The target is a bacteriophage protein from Burkholderiaceae.

Target sequence: MKAIVEQDLKEAAIAGTIKDFIIEEVEGGFILLTIFARSNVEHVLYTQRKRARTWVNVNSLLEFIVQYKPELPEVRVRLIRRSNN

Starting antibody Fv, numbered sequentially along each chain: VH: QVQLQQSGPELVRPGASVKMSCKASGYTFNFYRMHWVKQRPGQALEWIGMIFPFKGYKTLNQKFRGKATLNVDKSSNTAYMQLSSLTSEDSAVYYCARQEITSYYWGQGTTLTVSS VL: DIQMTQSPASLSASVGETVTITCRASENIYSKLTWYQQKQGKSPQLLVYNAKKLAEGVPSRFSGSGSGTQFSLKINSLQPEDFGGYFCQHLLIFPYTFGGGTKLEVK

Backbone model:
Amino acid sequence: MKAIVEQDLKEAAIAGTIKDFIIEEVEGGFILLTIFARSNVEHVLYTQRKRARTWVNVNSLLEFIVQYKPELPEVRVRLIRRSNN
Amino acid sequence: QVQLQQSGPELVRPGASVKMSCKASGYTFNFYRMHWVKQRPGQALEWIGMIFPFKGYKTLNQKFRGKATLNVDKSSNTAYMQLSSLTSEDSAVYYCARQEITSYYWGQGTTLTVSS
Amino acid sequence: DIQMTQSPASLSASVGETVTITCRASENIYSKLTWYQQKQGKSPQLLVYNAKKLAEGVPSRFSGSGSGTQFSLKINSLQPEDFGGYFCQHLLIFPYTFGGGTKLEVK
């Protein structure tokens, strides 16, 4: 996975090059993956401290997504396996 | 209820400029993209561009660079489009449309006639 | 720019018939395709989004299909209110281009 920062999302929103988002469940919350137009490469959204930006509240993450691509009708969520039964 | 009220019809001469408006109500204006679309009689619709008031972003279709200028006035919940250096090719109905997750909410259209 | 090719440009049919309208994208747009109806003198109305999903309040006689570059709108058992204009639009990347449109006329 490649890393991006929010400035990259802002630029992509202006250029209209965001294709999809994926919400990925991790230890302690959710991270955001972005897929740009004409590619299937997943880019993890990072903070300025070079860490994956993590949301505890998925509703806050959904509001964030709408700010960048409000026309997206659905978002995939990747879940952590809860058990190895 | 979402409503987009566009300004009335315009009759102008070639070479002039025109500024048309799209007043929004029934939603939080800043948080939704506003798009502009051109429709000439009997022809396909053309996407002109969009403006996103919350982030201040705007993007024009390359075809309309130098022709169209998009602006908003957040205090009046109004989007504006100015068309410059008008020719007969600019005669059309122009729509504003609010971006939604899956669709647009369309204004009623503004008819522009460029006549010598 | 992604070009959208819509066919046919016009279509005559009778009430009760089934018709199909197609859109072809010049490159893969996945399922990012929207269908609109436009009555003469009116603004467009949403019918189908994301290629196959019916908008709220749209009759089930409308259906969308396709993905990638080939898409169709099917209208089963035409009703008098179904005559008018139809067009597609892609929502993948800017510019969000439209198909050339189809005029559905009563025979």

All structures and effects on binding described here are computed estimates, and none has been tested experimentally.

## Variant 1: VH R33N and Y57L

VH R33, in CDR-H1, hydrogen-bonds to the backbone of target Y68, packs against P70 and forms a salt bridge with E71. VH Y57, in CDR-H2, rests on target K10 and I14. Mutating them to asparagine and leucine is predicted to be deleterious. No reliable complex emerges, perhaps because both side chains lose reach and one loses its charge. The starting design remains the incumbent.

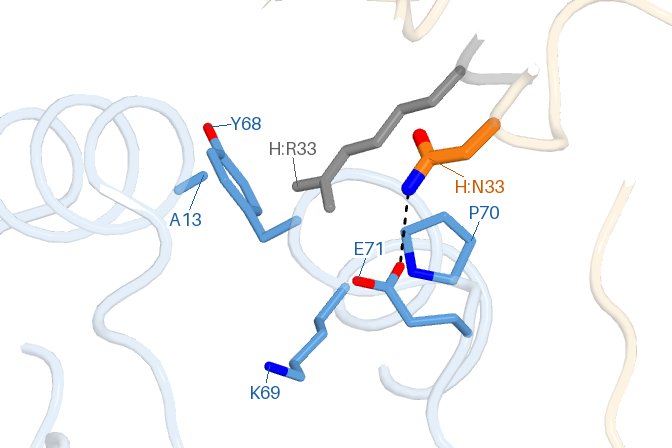
VH R33N near target Y68, P70 and E71, with the old side chain gray, the new one orange and target residues blue. Each close-up shows one of several predicted models, with close polar atoms joined by dashes; some don't hold up in repeat predictions, and the text doesn't count them.

## Variant 2: VH Y57W

Here the tyrosine lying on target K10 and I14 becomes tryptophan. The mutation is predicted to be strongly beneficial and is carried forward. VH W57 keeps both contacts and extends to target A13 and Y68, so the broader ring probably covers this largely nonpolar helical surface more fully. VH R33 gains a hydrogen bond to the target Q67 backbone, although the salt bridges from VH R33 to target E71 and VL K32 to target D20 disappear.

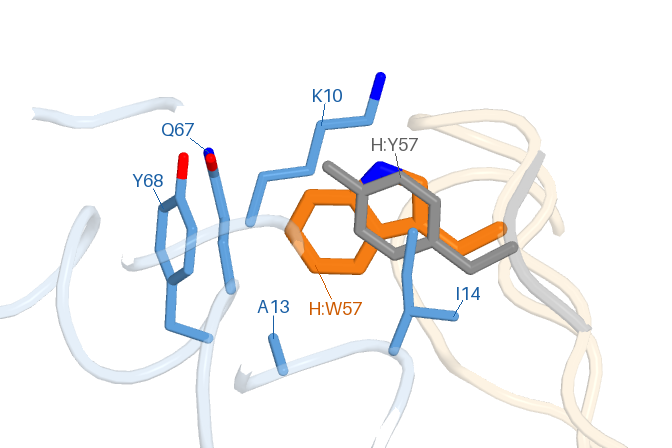
VH Y57W beside target K10, A13, I14 and Y68.

## Variant 3: VH R33D and T102D

VH R33 now engages the backbone of target Q67 and Y68 and touches P70, while VH T102, in CDR-H3, has no steady contact. Placing aspartate at both is predicted to be strongly deleterious. The binding mode becomes uncertain. Aspartate cannot donate arginine's hydrogen bonds and may repel target E71, though the two mutations cannot be separated.

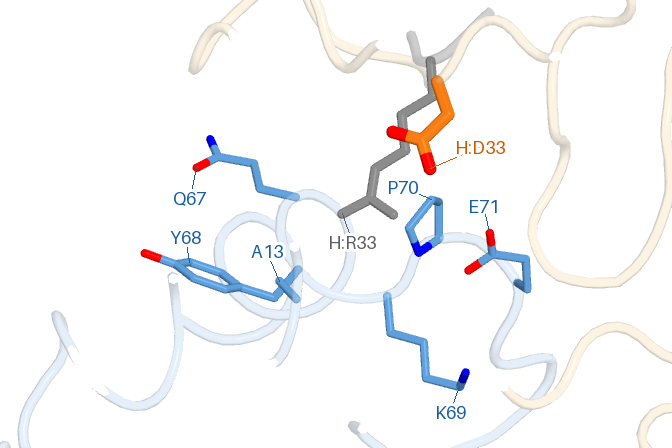
VH R33D, overlaid on the earlier pose, near target Q67, Y68, P70 and E71.

## Variant 4: VH W57L

Leucine replaces the tryptophan spanning target K10, A13, I14 and Y68. The predicted effect is strongly deleterious. VH L57 reaches only K10 and I14, and the return of the two earlier salt bridges does not compensate. Hydrophobicity alone appears insufficient without a broad side chain. Since this variant still docks clearly, VH R33N probably caused the uncertain pose of variant 1.

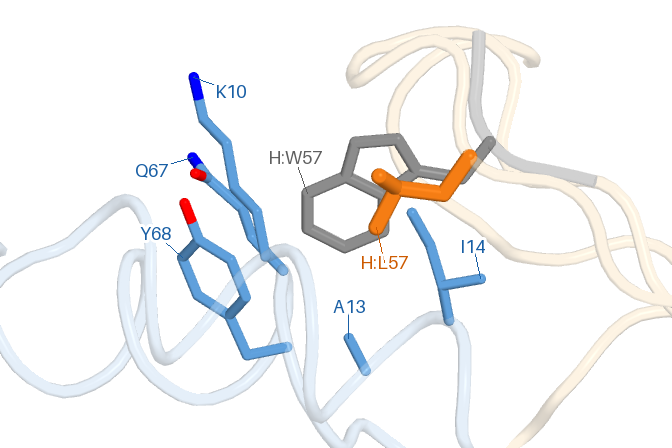
VH W57L beside target K10, A13, I14 and Y68.

## Variant 5: VL L92V and Y96S

In CDR-L3, VL L92 contacts target K19 and hydrogen-bonds through its backbone to K69, while VL Y96 packs against and hydrogen-bonds to target E71. Shortening them to valine and serine is predicted to be strongly deleterious. Valine preserves the leucine's contacts, but serine no longer reaches the target. The missing tyrosine is the likelier cause, even though VH Q99 and I101 pick up contacts with target E71.

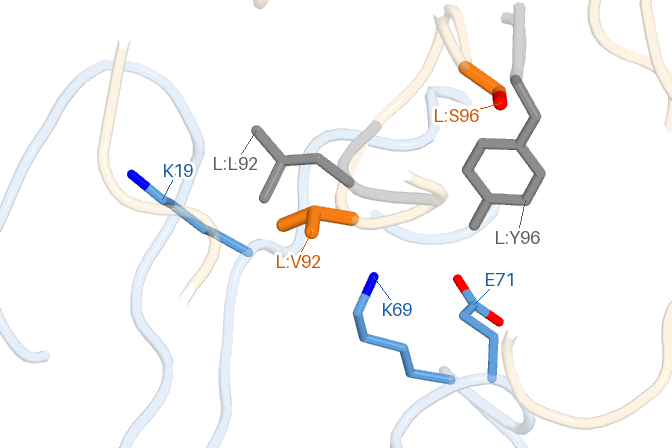
VL L92V and Y96S with target K19, K69 and E71.

## Variant 6: VH F54D, VL F94I and Y96I

VH F54 leans on target Q67. VL F94 covers target A15 and G16, with a backbone hydrogen bond to G16, and VL Y96 holds target E71. Exchanging these rings for aspartate and two isoleucines is predicted to be strongly deleterious. The model finds no dependable arrangement, plausibly because aromatic packing is removed at several sites at once.

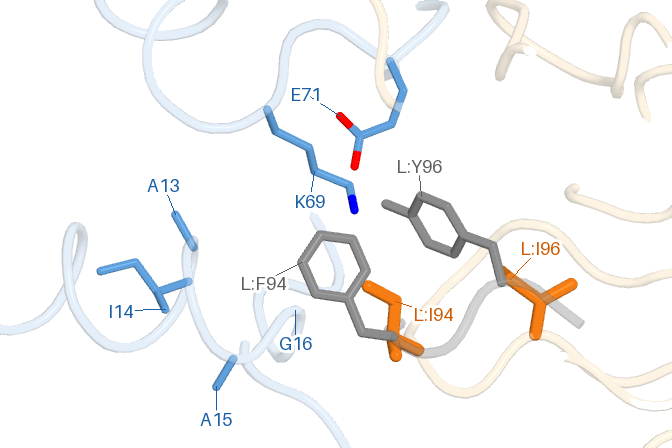
VL F94I and Y96I near target A15, G16 and E71.

## Variant 7: VH R33N and F52E, VL L91D

The original residues meet one stretch of the target: VH R33 at Q67, Y68 and P70, VH F52 at Q67, and VL L91 at E71. Asparagine, glutamate and aspartate in their places are predicted to be strongly deleterious. Docking is unresolved. Removing a positive charge and adding two negative ones near target E71 may be responsible.

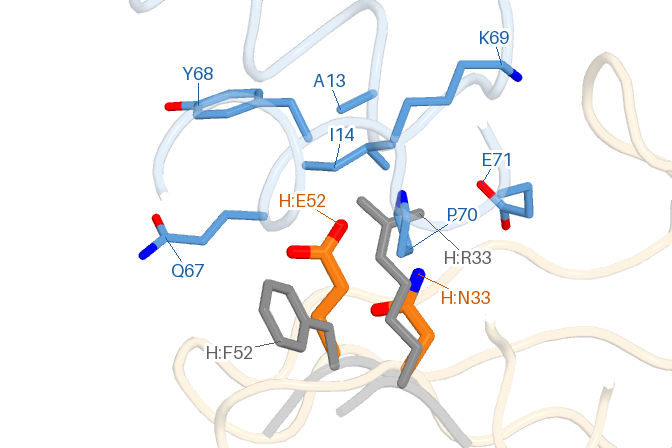
VH R33N and F52E, superimposed on the earlier pose, near target Q67, Y68, P70 and E71.

## Variant 8: VH R33Y

Tyrosine alone replaces the arginine that contacts target Q67, Y68 and P70. This mutation is predicted to be deleterious. VH Y33 keeps the bond to the target Y68 backbone and packs on P70 and E71, but loses the bond to Q67. VH H35 gains a hydrogen bond to target E71, while VL contacts with target G16, K19 and A37 lapse. A long hydrogen-bond donor seems to preserve the pose, with arginine's flexibility or charge fitting better.

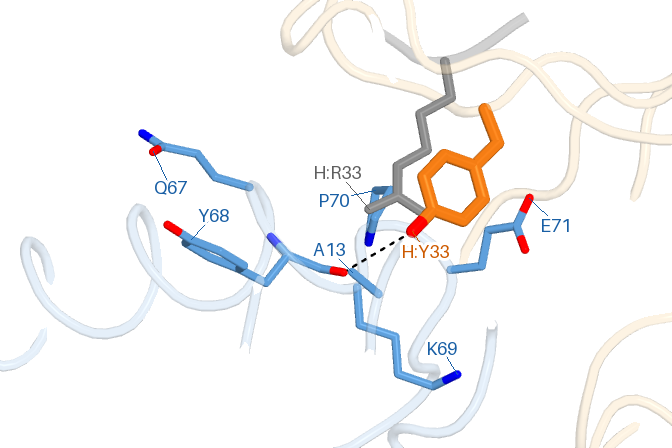
VH R33Y with target Q67, Y68, P70 and E71.

## Variant 9: VL F94G

VL F94, which lies over target A15 and G16 and pairs with the G16 backbone, becomes glycine. A strongly deleterious effect is predicted, and the complex is no longer well defined. Glycine could still make the backbone bond, so the likely costs are lost ring packing and a more flexible CDR-L3.

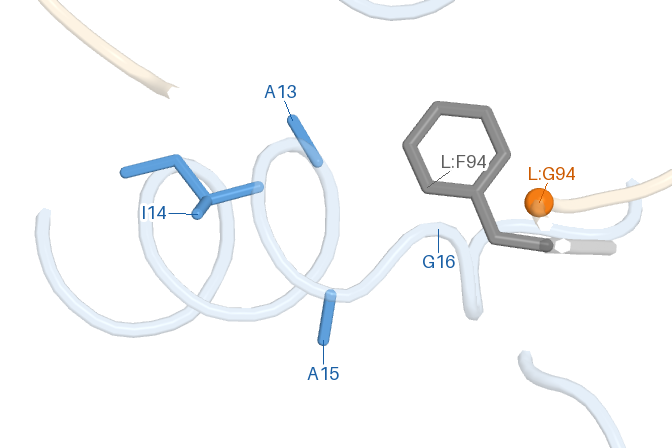
VL F94G, placed on the earlier pose, near target A13, I14, A15 and G16.

## Variant 10: VL Y49N and L92R

The framework residue VL Y49 packs against target P73, and VL L92 contacts target K19 and K69. Asparagine and arginine here are predicted to be strongly deleterious. No convincing pose remains. Either the loss of a ring against proline or a positive charge beside two lysines could contribute.

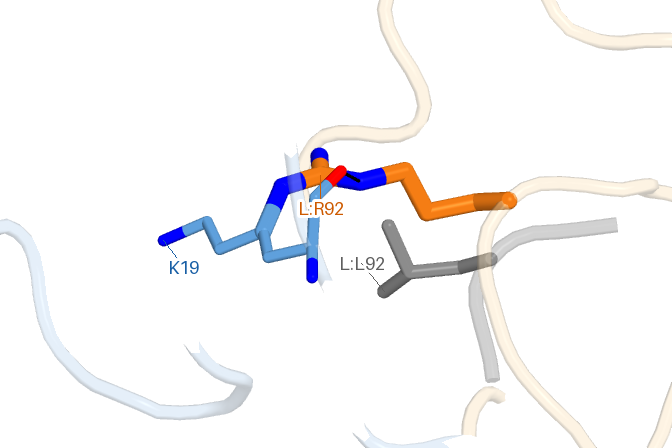
VL L92R beside target K19.

## Variant 11: VH W57V and K58L, VL F94V

VH W57 covers target K10, A13, I14 and Y68, VH K58 grazes target I14, and VL F94 sits on target A15 and G16. Substituting valine, leucine and valine, respectively, is predicted to be strongly deleterious. The antibody cannot be placed with confidence, consistent with the separate costs of shrinking each ring in variants 4 and 9.

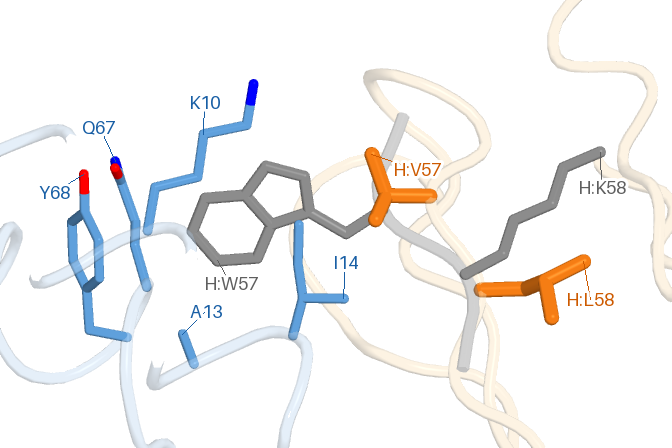
VH W57V and K58L, overlaid on the earlier pose, near target K10, A13, I14 and Y68.

## Variant 12: VH Q99H and I101R

In CDR-H3, VH Q99 only brushes target E71, and VH I101 packs against target P73. Changing them to histidine and arginine is predicted to be beneficial, and both join the incumbent. VH H99 has no steady contact, while VH R101 makes a backbone-to-backbone hydrogen bond with target P70. Isoleucine made that bond in the starting design, so the gain may reflect loop positioning. The contacts do not identify which mutation helps.

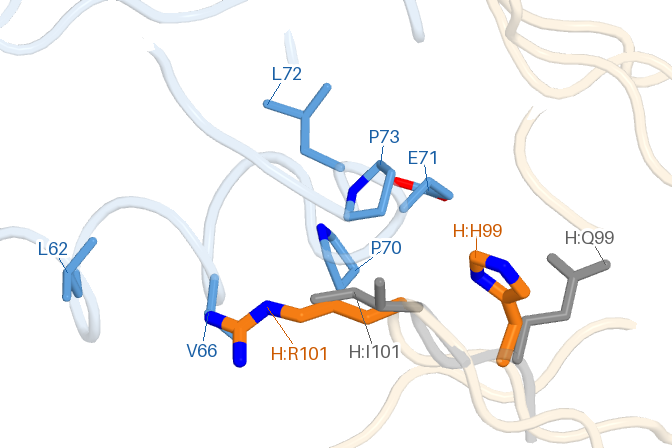
VH I101R and Q99H near target V66, P70, E71 and P73.

## Variant 13: VH W57F and T59W

VH W57 spans target K10, A13, I14 and Y68, while VH T59 touches target I14 and hydrogen-bonds to its backbone. Phenylalanine at 57 with tryptophan at 59 is predicted to be strongly deleterious. VH F57 retains only target K10 and I14, and VH W59 rests on target A15 without the threonine's bond. VL Y96 also loses its hydrogen bond to target E71. A tryptophan two positions along apparently cannot make up for these losses.

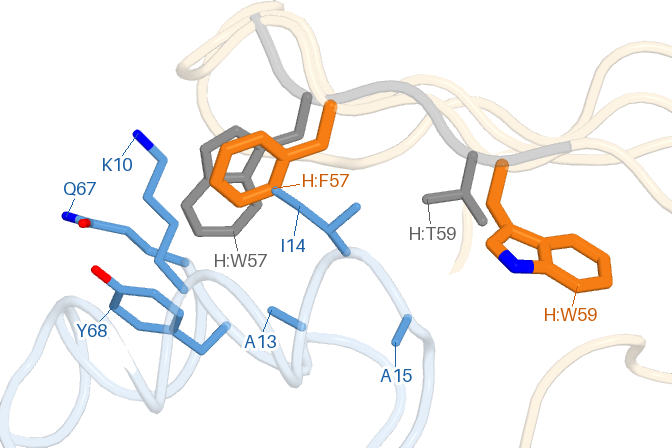
VH W57F and T59W with target K10, A13, I14, A15 and Y68.

## Variant 14: VH F52Q and VL L91F

VH F52 now scarcely touches target Q67, and VL L91 makes only glancing contact with target K69 and E71. Glutamine and phenylalanine, respectively, are predicted to be beneficial, making this variant the incumbent. VH Q52 remains marginal, but VL F91 packs on target E71 and hydrogen-bonds through its backbone to K69. VH R33 and H35 also engage target E71, and the salt bridge from VL K32 to target D20 returns, though VH R33 releases target Q67. Closer packing around E71 may explain the pair's advantage.

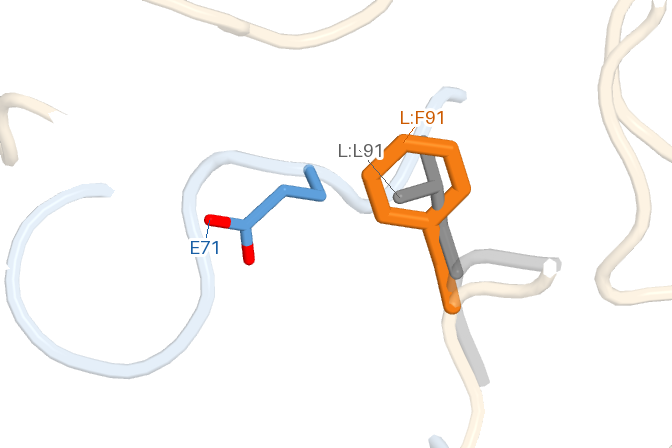
VL L91F beside target E71.

## Variant 15: VH F54P and K55L, VL Y30D

VH F54 skims target Q67, VH K55 packs against it, and VL Y30, in CDR-L1, lies on target K19. Proline, leucine and aspartate at these positions are predicted to be beneficial, and all are retained. VH P54 has no steady contact and VH L55 very little. VL D30 keeps the packing on target K19 and adds a salt bridge to it, despite the like charge of target D20 nearby. That pairing is a plausible source of the gain, as is new packing of VH E100 on target V66, but no mutation is isolated.

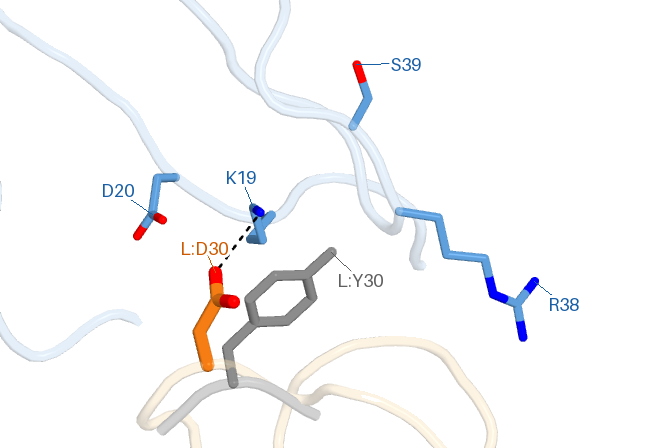
VL Y30D with target K19, D20 and R38.

## Variant 16: VL N50S and Y96Q

VL N50, in CDR-L2, touches target P73 and hydrogen-bonds to E74, while VL Y96 packs against and bonds to target E71. For serine and glutamine in their places, the prediction is strongly deleterious. Neither keeps a steady contact. VH H35 also loses target E71, and CDR-H3 loses target V66. As in variant 5, a smaller polar residue seems unable to stand in for the tyrosine, although N50S may share the cost.

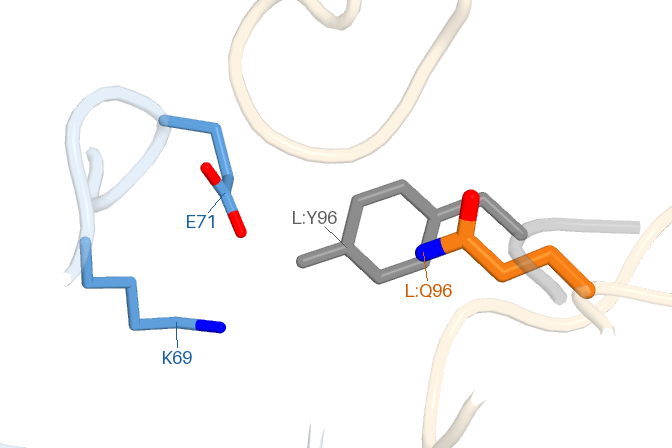
VL Y96Q near target K69 and E71.

## Variant 17: VL K32R, Y49Q and L92K

VL K32 packs on target K19, bonds to its backbone and forms a salt bridge with D20. VL Y49 contacts target P73, and VL L92 contacts target K19, A37 and K69. Arginine, glutamine and lysine, respectively, are predicted to be strongly deleterious. VL R32 keeps the lysine's interactions but approaches the like-charged target K69. VL Q49 loses target P73, VL K92 loses target A37, and CDR-H3 leaves target V66. Reduced packing and crowded positive charges probably both contribute.

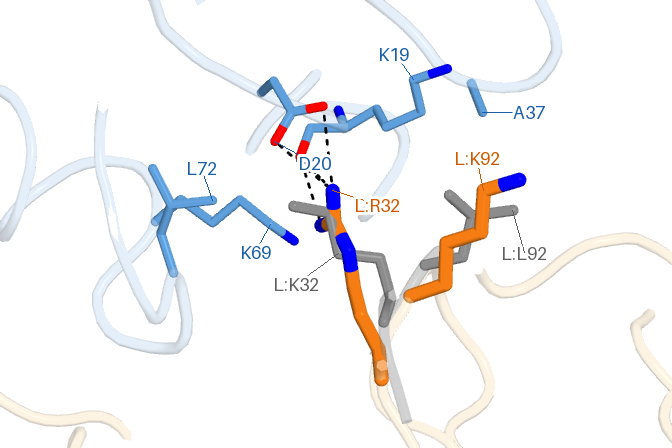
VL K32R and L92K with target K19, D20, A37 and K69.

## What the predictions favor

The best design overall is variant 15, which carries VH F52Q, F54P, K55L, Y57W, Q99H and I101R, with VL Y30D and L91F. It has a confidently modeled interface and is predicted to bind far better than the starting design.

Final sequence: VH: QVQLQQSGPELVRPGASVKMSCKASGYTFNFYRMHWVKQRPGQALEWIGMIQPPLGWKTLNQKFRGKATLNVDKSSNTAYMQLSSLTSEDSAVYYCARHERTSYYWGQGTTLTVSS VL: DIQMTQSPASLSASVGETVTITCRASENIDSKLTWYQQKQGKSPQLLVYNAKKLAEGVPSRFSGSGSGTQFSLKINSLQPEDFGGYFCQHFLIFPYTFGGGTKLEVK

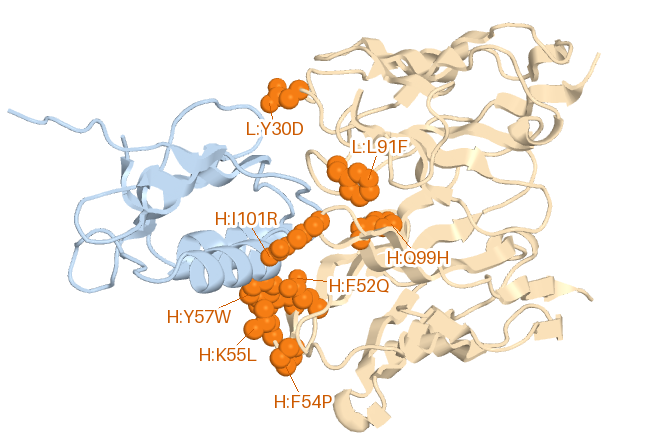
The final complex, with the target pale blue, the binder pale orange and side chains that differ from the start shown as orange spheres.

The predictions favor broad aromatic surfaces against the target's nonpolar patches. The clearest cases are tryptophan at VH 57, covering target K10, A13, I14 and Y68, and phenylalanine at VL 94, over target I14, A15 and G16. Beside them, VH T59 supplies a small hydrogen-bond donor for the target I14 backbone.

Target E71 is best served by both packing and polar partners: VH R33 provides a salt bridge, VH H35 and VL Y96 provide hydrogen bonds, and VL F91 adds a ring. Farther along the target, VH R101 pairs with the P70 backbone, VL Y49 packs on P73, and VL N50 and K53 meet E74. Around target K19 and D20, the favored arrangement is acidic VL D30, basic VL K32 and nonpolar VL L92, although these preferences rest on combined mutations.

The changes to avoid are smaller side chains at VH 57, VL 94 and VL 96, and replacement of VH R33. On less direct evidence, the predictions also disfavor acidic residues near target E71, small polar residues at VL 49, and a positive charge at VL 92 beside target K19 and K69.